Shaping a nanobody against an archaeal ASCH domain protein

The target is an ASCH domain-containing protein from Candidatus Bathyarchaeota: MTLIFRRQHLDMIAAGAKTATRRASRPRVKPGGVYRLRAGFFNYLPDWIRVLRVYPQRLGDMTPEDASKEGFPTLEAFRREWTDIYGAWDDDRAVWVVEFEYLGSDRKL

The starting binder is a nanobody of 120 residues: DVQLVESGGGLVQAGGSLRLSCAASGFTLRTADMFWGRQAPGKGREWVSDIEGRSGNTYYASSVKGRFTISRDNAKNTLYLQMNNLKPEDTALYYCVKWVPDDDPDGNVWGQGTQVTVSS

The two are predicted to dock like this:
Amino acid sequence: MTLIFRRQHLDMIAAGAKTATRRASRPRVKPGGVYRLRAGFFNYLPDWIRVLRVYPQRLGDMTPEDASKEGFPTLEAFRREWTDIYGAWDDDRAVWVVEFEYLGSDRKL
Amino acid sequence: DVQLVESGGGLVQAGGSLRLSCAASGFTLRTADMFWGRQAPGKGREWVSDIEGRSGNTYYASSVKGRFTISRDNAKNTLYLQMNNLKPEDTALYYCVKWVPDDDPDGNVWGQGTQVTVSS
């Protein structure tokens, strides 16, 4: 079981700037679990995270701190990214928040 | 209602070229994450190439790098795969996919595919 990210978001995770991701569907990952990352659909990376929390949230309830945990400087920047991915922003849309910590890479640099 | 329709497949001799098209409707291609995949007879699905939404960055499987080029025409809302120097091992059903970074298969949209057959 893995989590899929856009490639630019993986750089944010490795830098410690991104510690949360929001998913439109309920993820199968669980708190305490350790999971390998994918860059897009098919690229399995030697990068790992530990999931800390999984909880629902209304998009309209996001705070600037939530956007910061997603790796974005503002809510507006996150909303634009969300709209690019999912097509629209709806304050009443329930999403699933996965909070996690980056465990590092076993890839040789 | 999101829909993807591939075209441009056919029979071609080894060393030849084809250009596949994927006409998208129901969403804006410019900002969507898209990929081309293929499935050869009796084999699993294989990723070929993808293009990231707003950035437009492109990526290729090692088996096609340097021979295939993914591109898009945002005015026509159409994704392309230019395939050059085709080999018999490129014979497959080629399909385009719109994907989201989500594990739910309902978040992804698949085309029906277009057949490419490369004769030796």

The target site combines basic residues (R6, R7, R23), acidic D84, nonpolar and aromatic side chains (I4, F41, F42, I85, Y86) and a loop carrying A24 and S25. Numbering runs sequentially along each chain and follows no antibody scheme. Every structure and binding effect described here is computed, not measured. Each round makes one swap in the parent sequence, the best binder so far.

In the binder's CDR3, P101 rests against target I85 and forms a backbone hydrogen bond to R23. What does P101Y do? It is predicted to impair binding severely, and the variant cannot be placed reliably on the target. Proline's compact, rigid ring may hold the loop in shape.

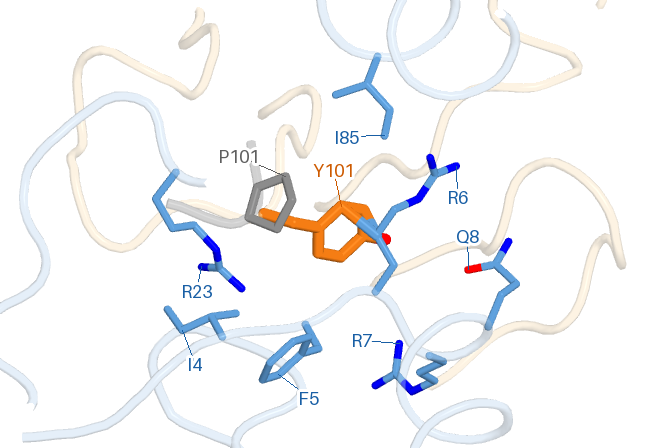
P101Y is shown near target R6, R23 and I85, with the old side chain gray, the new one orange and target residues blue. In every panel, a dashed line is a polar contact in that particular model; the text counts only contacts that most of the models share.

How does P101I fare at the same spot beside target I85 and R23? It comes out far behind in the prediction, with no dependable bound structure. A nonpolar side chain is apparently not enough, which suggests that proline's geometry matters.

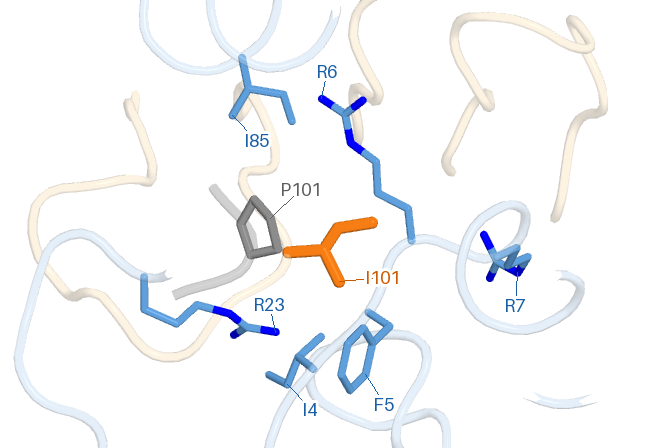
P101I is shown with target F5, R6, R23 and I85.

In CDR1, D33 forms a salt bridge with target R6. What follows from D33F? The swap is predicted to be very damaging and leaves the binder's placement uncertain. The likely cause is that R6 loses its negatively charged partner.

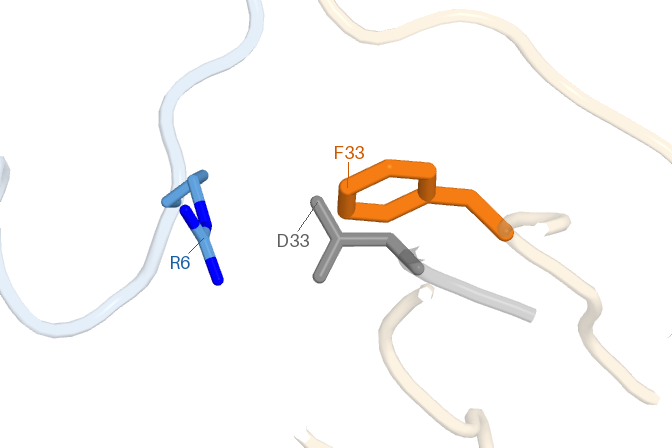
D33F is shown beside target R6.

W99 in CDR3 lies against target I4, G40 and F41. What is the effect of W99I? It is predicted to diminish binding sharply, and no trustworthy complex emerges. Isoleucine is hydrophobic too, but probably cannot cover the surface that tryptophan's broad rings span.

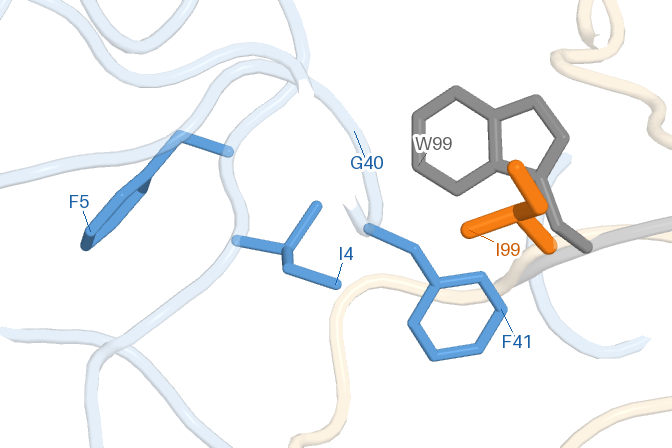
W99I is shown with target I4, F5, G40 and F41.

The binder's D102, also in CDR3, touches target R23 and hydrogen bonds to the backbone of A24 and S25 and the side chains of S25 and Y86. Where does D102R land? Far behind in the prediction, with no settled placement. Arginine's side chain cannot accept hydrogen bonds as aspartate does, and R23 may repel it.

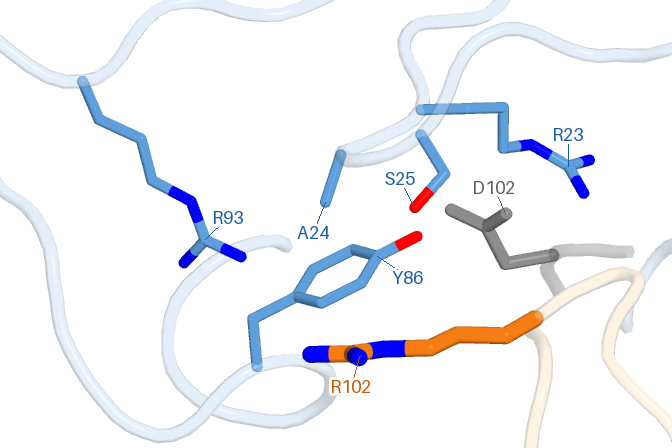
D102R is shown with target R23, A24, S25 and Y86.

In CDR2, Y59 leans on target R7. What happens with Y59E? It is predicted to impair binding, and the bound arrangement becomes unclear. Glutamate could in principle pair with arginine, but the ring's flat surface seems more useful here.

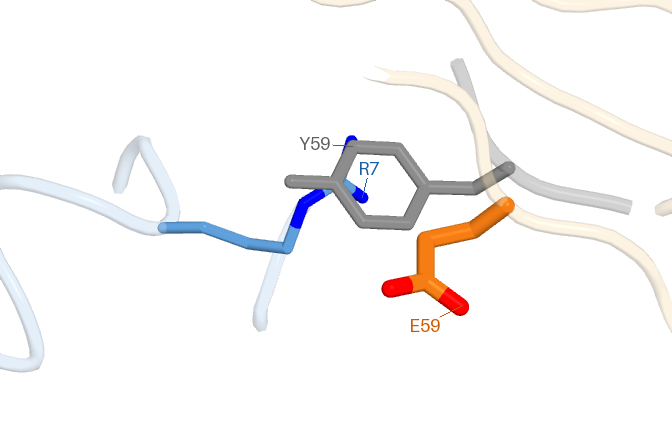
Y59E is shown beside target R7.

Another CDR2 residue, D50, meets target R7 through a salt bridge. How does D50Y compare? It is predicted to be strongly damaging, with no reliable geometry to inspect. Lost charge pairing and added bulk are both plausible causes.

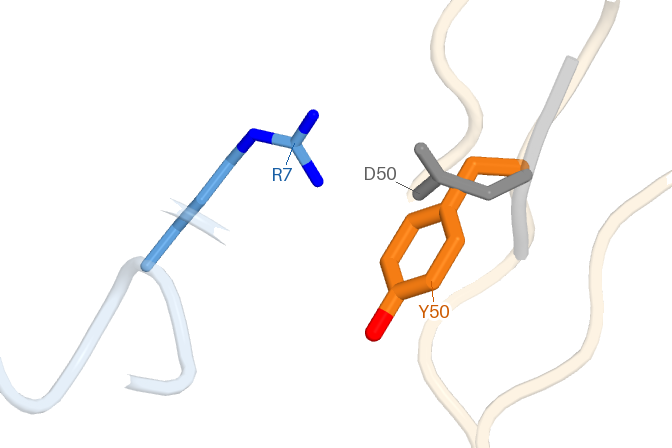
D50Y, laid onto the earlier design's pose, is shown beside target R7.

What if binder D102, with its hydrogen bonds to target A24, S25 and Y86, turns aromatic in D102W? The swap is predicted to diminish binding greatly, and the complex is left unresolved. Tryptophan is neutral, so the problem it shares with arginine is probably bulk or the missing carboxylate.

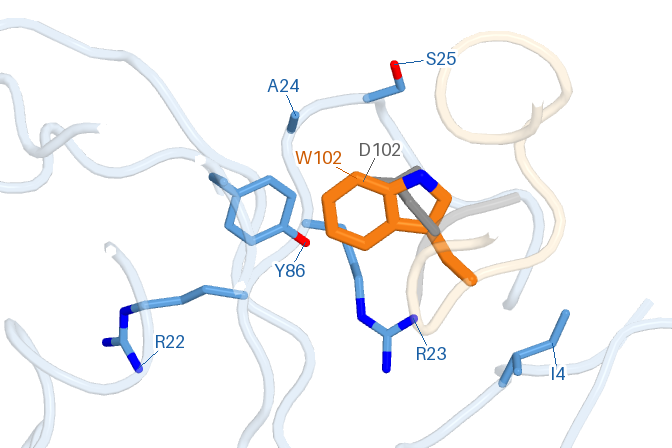
D102W is shown with target R23, A24, S25 and Y86.

T31 in CDR1 sits against target D84. What does T31V bring? It is predicted to improve binding and enters the parent sequence. Valine keeps the D84 contact, and binder R54 now packs against D84 as well as pairing with its charge. Trading a hydroxyl for a methyl may let this region settle more snugly.

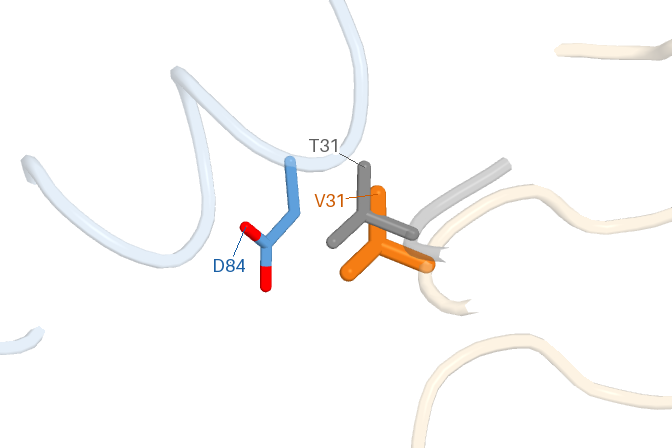
T31V is shown beside target D84.

Binder D33 is the salt-bridge partner of target R6. How does the small, polar replacement in D33T do? It comes out far behind in the prediction and yields no convincing placement. Since threonine and phenylalanine both fare poorly, the lost charge is a likelier explanation than size.

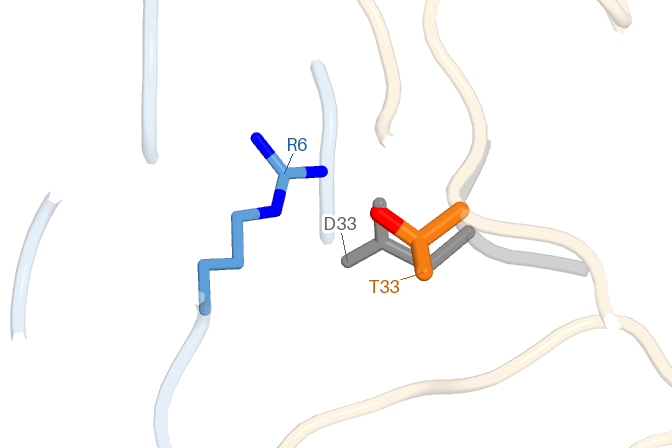
D33T is shown beside target R6.

G107 in CDR3 makes no consistent contact with the target. What comes of G107L? The swap is predicted to be advantageous and is carried forward. Leucine only grazes target Y86, while binder D102 stops packing against target R23. These contacts do not explain the gain, though replacing flexible glycine might steady the loop.

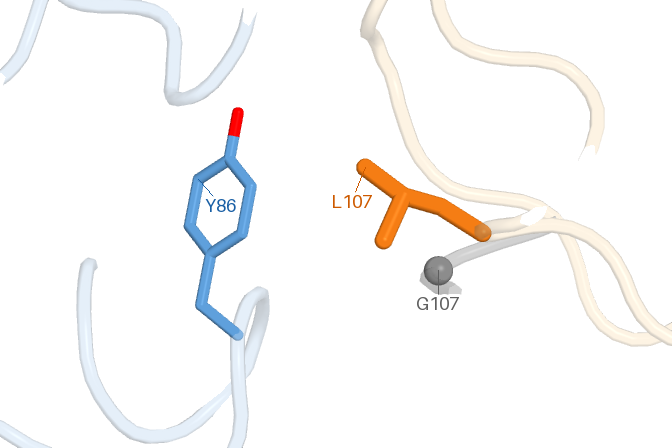
G107L is shown near target Y86.

E52 in CDR2 pairs with target R7 in the starting design, but in the parent sequence it only brushes R7 and Q8. What does E52S change? It is predicted to boost binding and is kept. Serine's own contact is just as faint, but new packing appears elsewhere: binder R54, W99 and P101 meet target R80, F5 and R6, respectively. The shorter side chain may allow a closer overall fit.

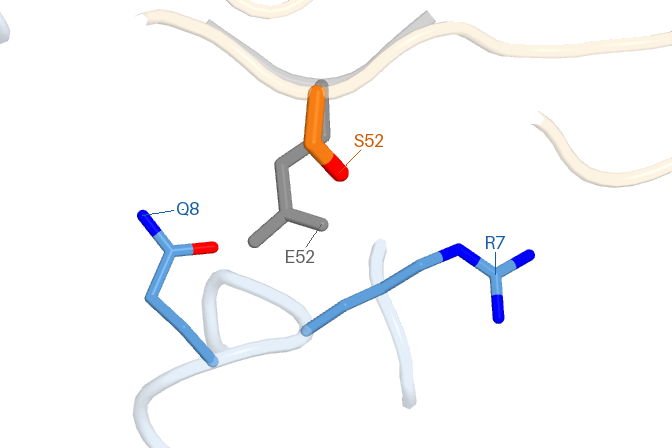
E52S is shown with target R7 and Q8.

Binder L107 lies just within reach of target Y86. How does L107D turn out? It is predicted to impair binding heavily. Aspartate skims target S25, and binder R54, W99 and D102 lose their packing against target R80, F41 and Y86, respectively. Another negative charge in an already acidic CDR3 may distort the loop.

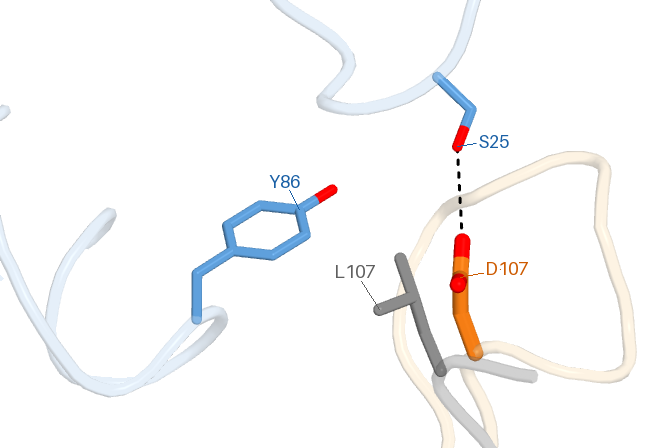
L107D is shown with target S25 and Y86.

In this round, binder D102 hydrogen bonds to target A24, S25 and Y86 and also rests on Y86. What about D102Q? It comes out behind in the prediction. Glutamine packs against R23, A24 and Y86 and retains bonds to the A24 backbone and Y86, but those to S25 disappear, as does binder R54's packing on target R80. The longer, neutral amide seems to do only part of aspartate's job.

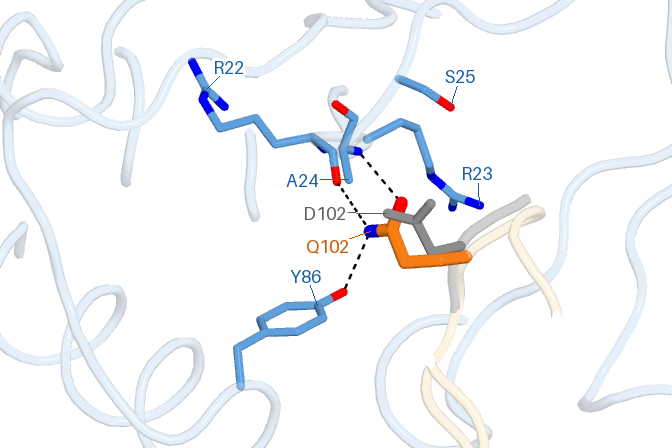
D102Q is shown with target R23, A24, S25 and Y86.

V100 in CDR3 nestles against target I85. What does one more carbon do in V100L? It is predicted to be highly damaging. Leucine touches both I85 and Y86, while binder R54 loses its packing on target R80. The contacts hardly explain so large a drop; perhaps valine's branching near the backbone suits the loop better.

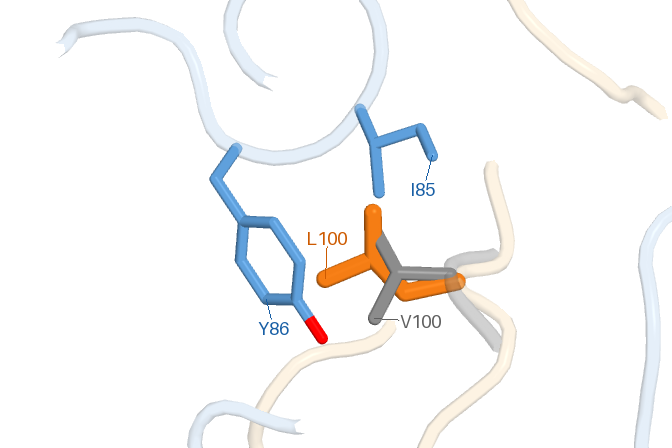
V100L is shown with target I85 and Y86.

R54 in CDR2 packs against target R80 and D84, forming a salt bridge with D84 while sitting close to R80's like charge. What results from the reversal R54E? It is predicted to diminish binding steeply. Glutamate now faces negative D84, and binder D102 no longer packs on target Y86. Pairing with D84 appears to matter more than relieving repulsion from R80.

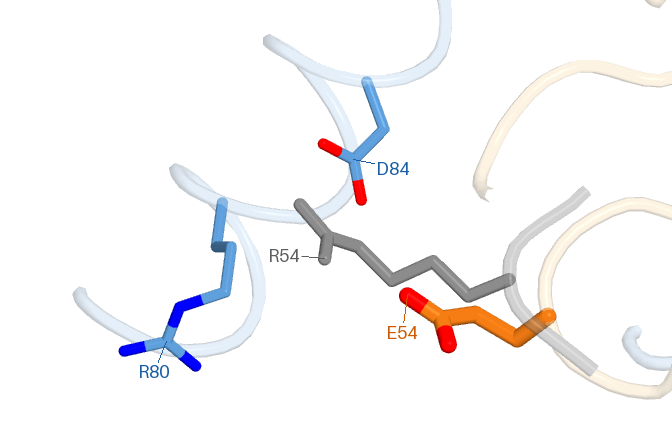
R54E is shown with target R80 and D84.

F35 in CDR1 presses against target F41 and F42. How does F35R perform? It falls far behind in the prediction. Arginine hydrogen bonds to the backbone of target A39, but gives up the aromatic packing and brings a positive charge near R7. The new bond probably cannot repay those costs.

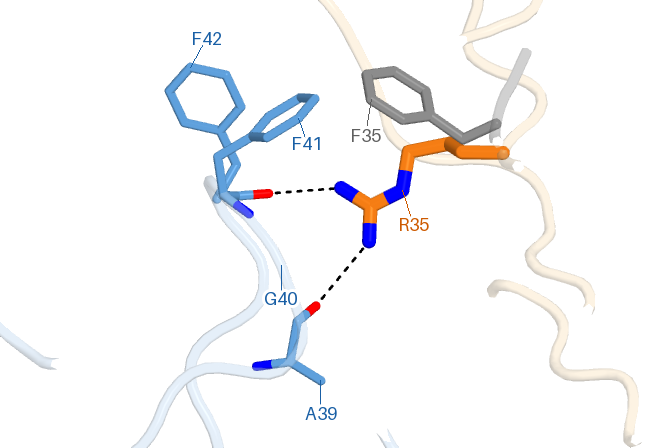
F35R is shown with target A39, G40, F41 and F42.

Binder Y59 lies against target R7. What happens when Y59A removes the ring? The swap is predicted to impair binding. Alanine scarcely reaches R7, which, together with the glutamate result, suggests that tyrosine contributes by giving the arginine a surface to rest on.

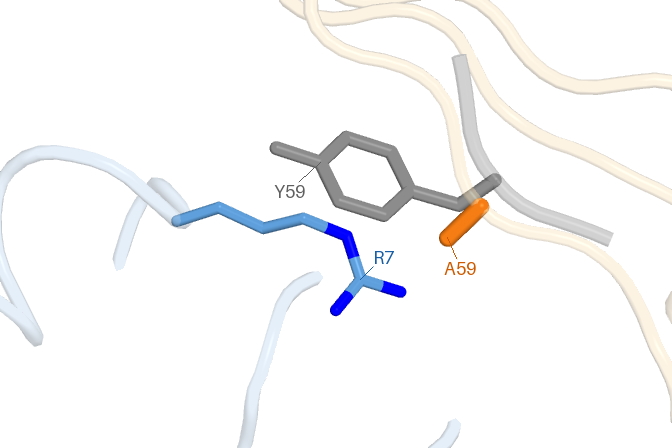
Y59A is shown beside target R7.

The best design overall carries T31V, E52S and G107L, and comes out far ahead of the start in the prediction, with a confidently modelled interface: DVQLVESGGGLVQAGGSLRLSCAASGFTLRVADMFWGRQAPGKGREWVSDISGRSGNTYYASSVKGRFTISRDNAKNTLYLQMNNLKPEDTALYYCVKWVPDDDPDLNVWGQGTQVTVSS

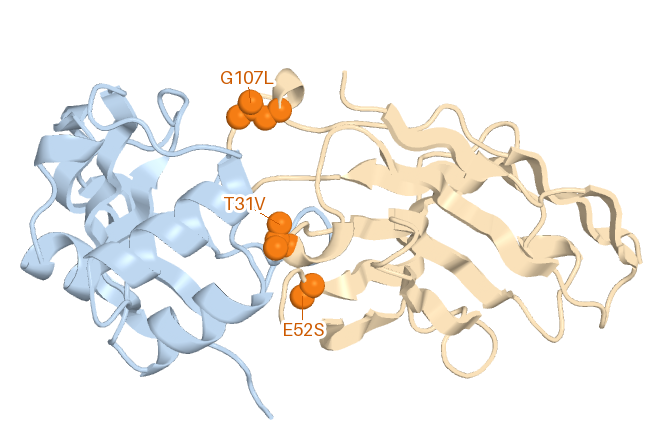
The whole final complex is shown with the target pale blue, the binder pale orange and the side chains changed by T31V, E52S and G107L as orange spheres.

The predictions favor a binder that answers the target's charges, with D33 for target R6, D50 for R7 and R54 for D84. They also favor aromatic surfaces: binder F35 and W99 over the patch around target F41 and F42, and binder Y59 against target R7. In CDR3 they prefer compact residues, with V100 and P101 against target I85 and D102 hydrogen bonding to A24, S25 and Y86.

Around this core, the preferred binder residues are valine at 31, small neutral serine at 52 and hydrophobic leucine at 107. The predictions argue against removing or reversing the paired charges at 33, 50 and 54, giving up the aromatic rings, enlarging positions 100 to 102, or placing an acid at 107.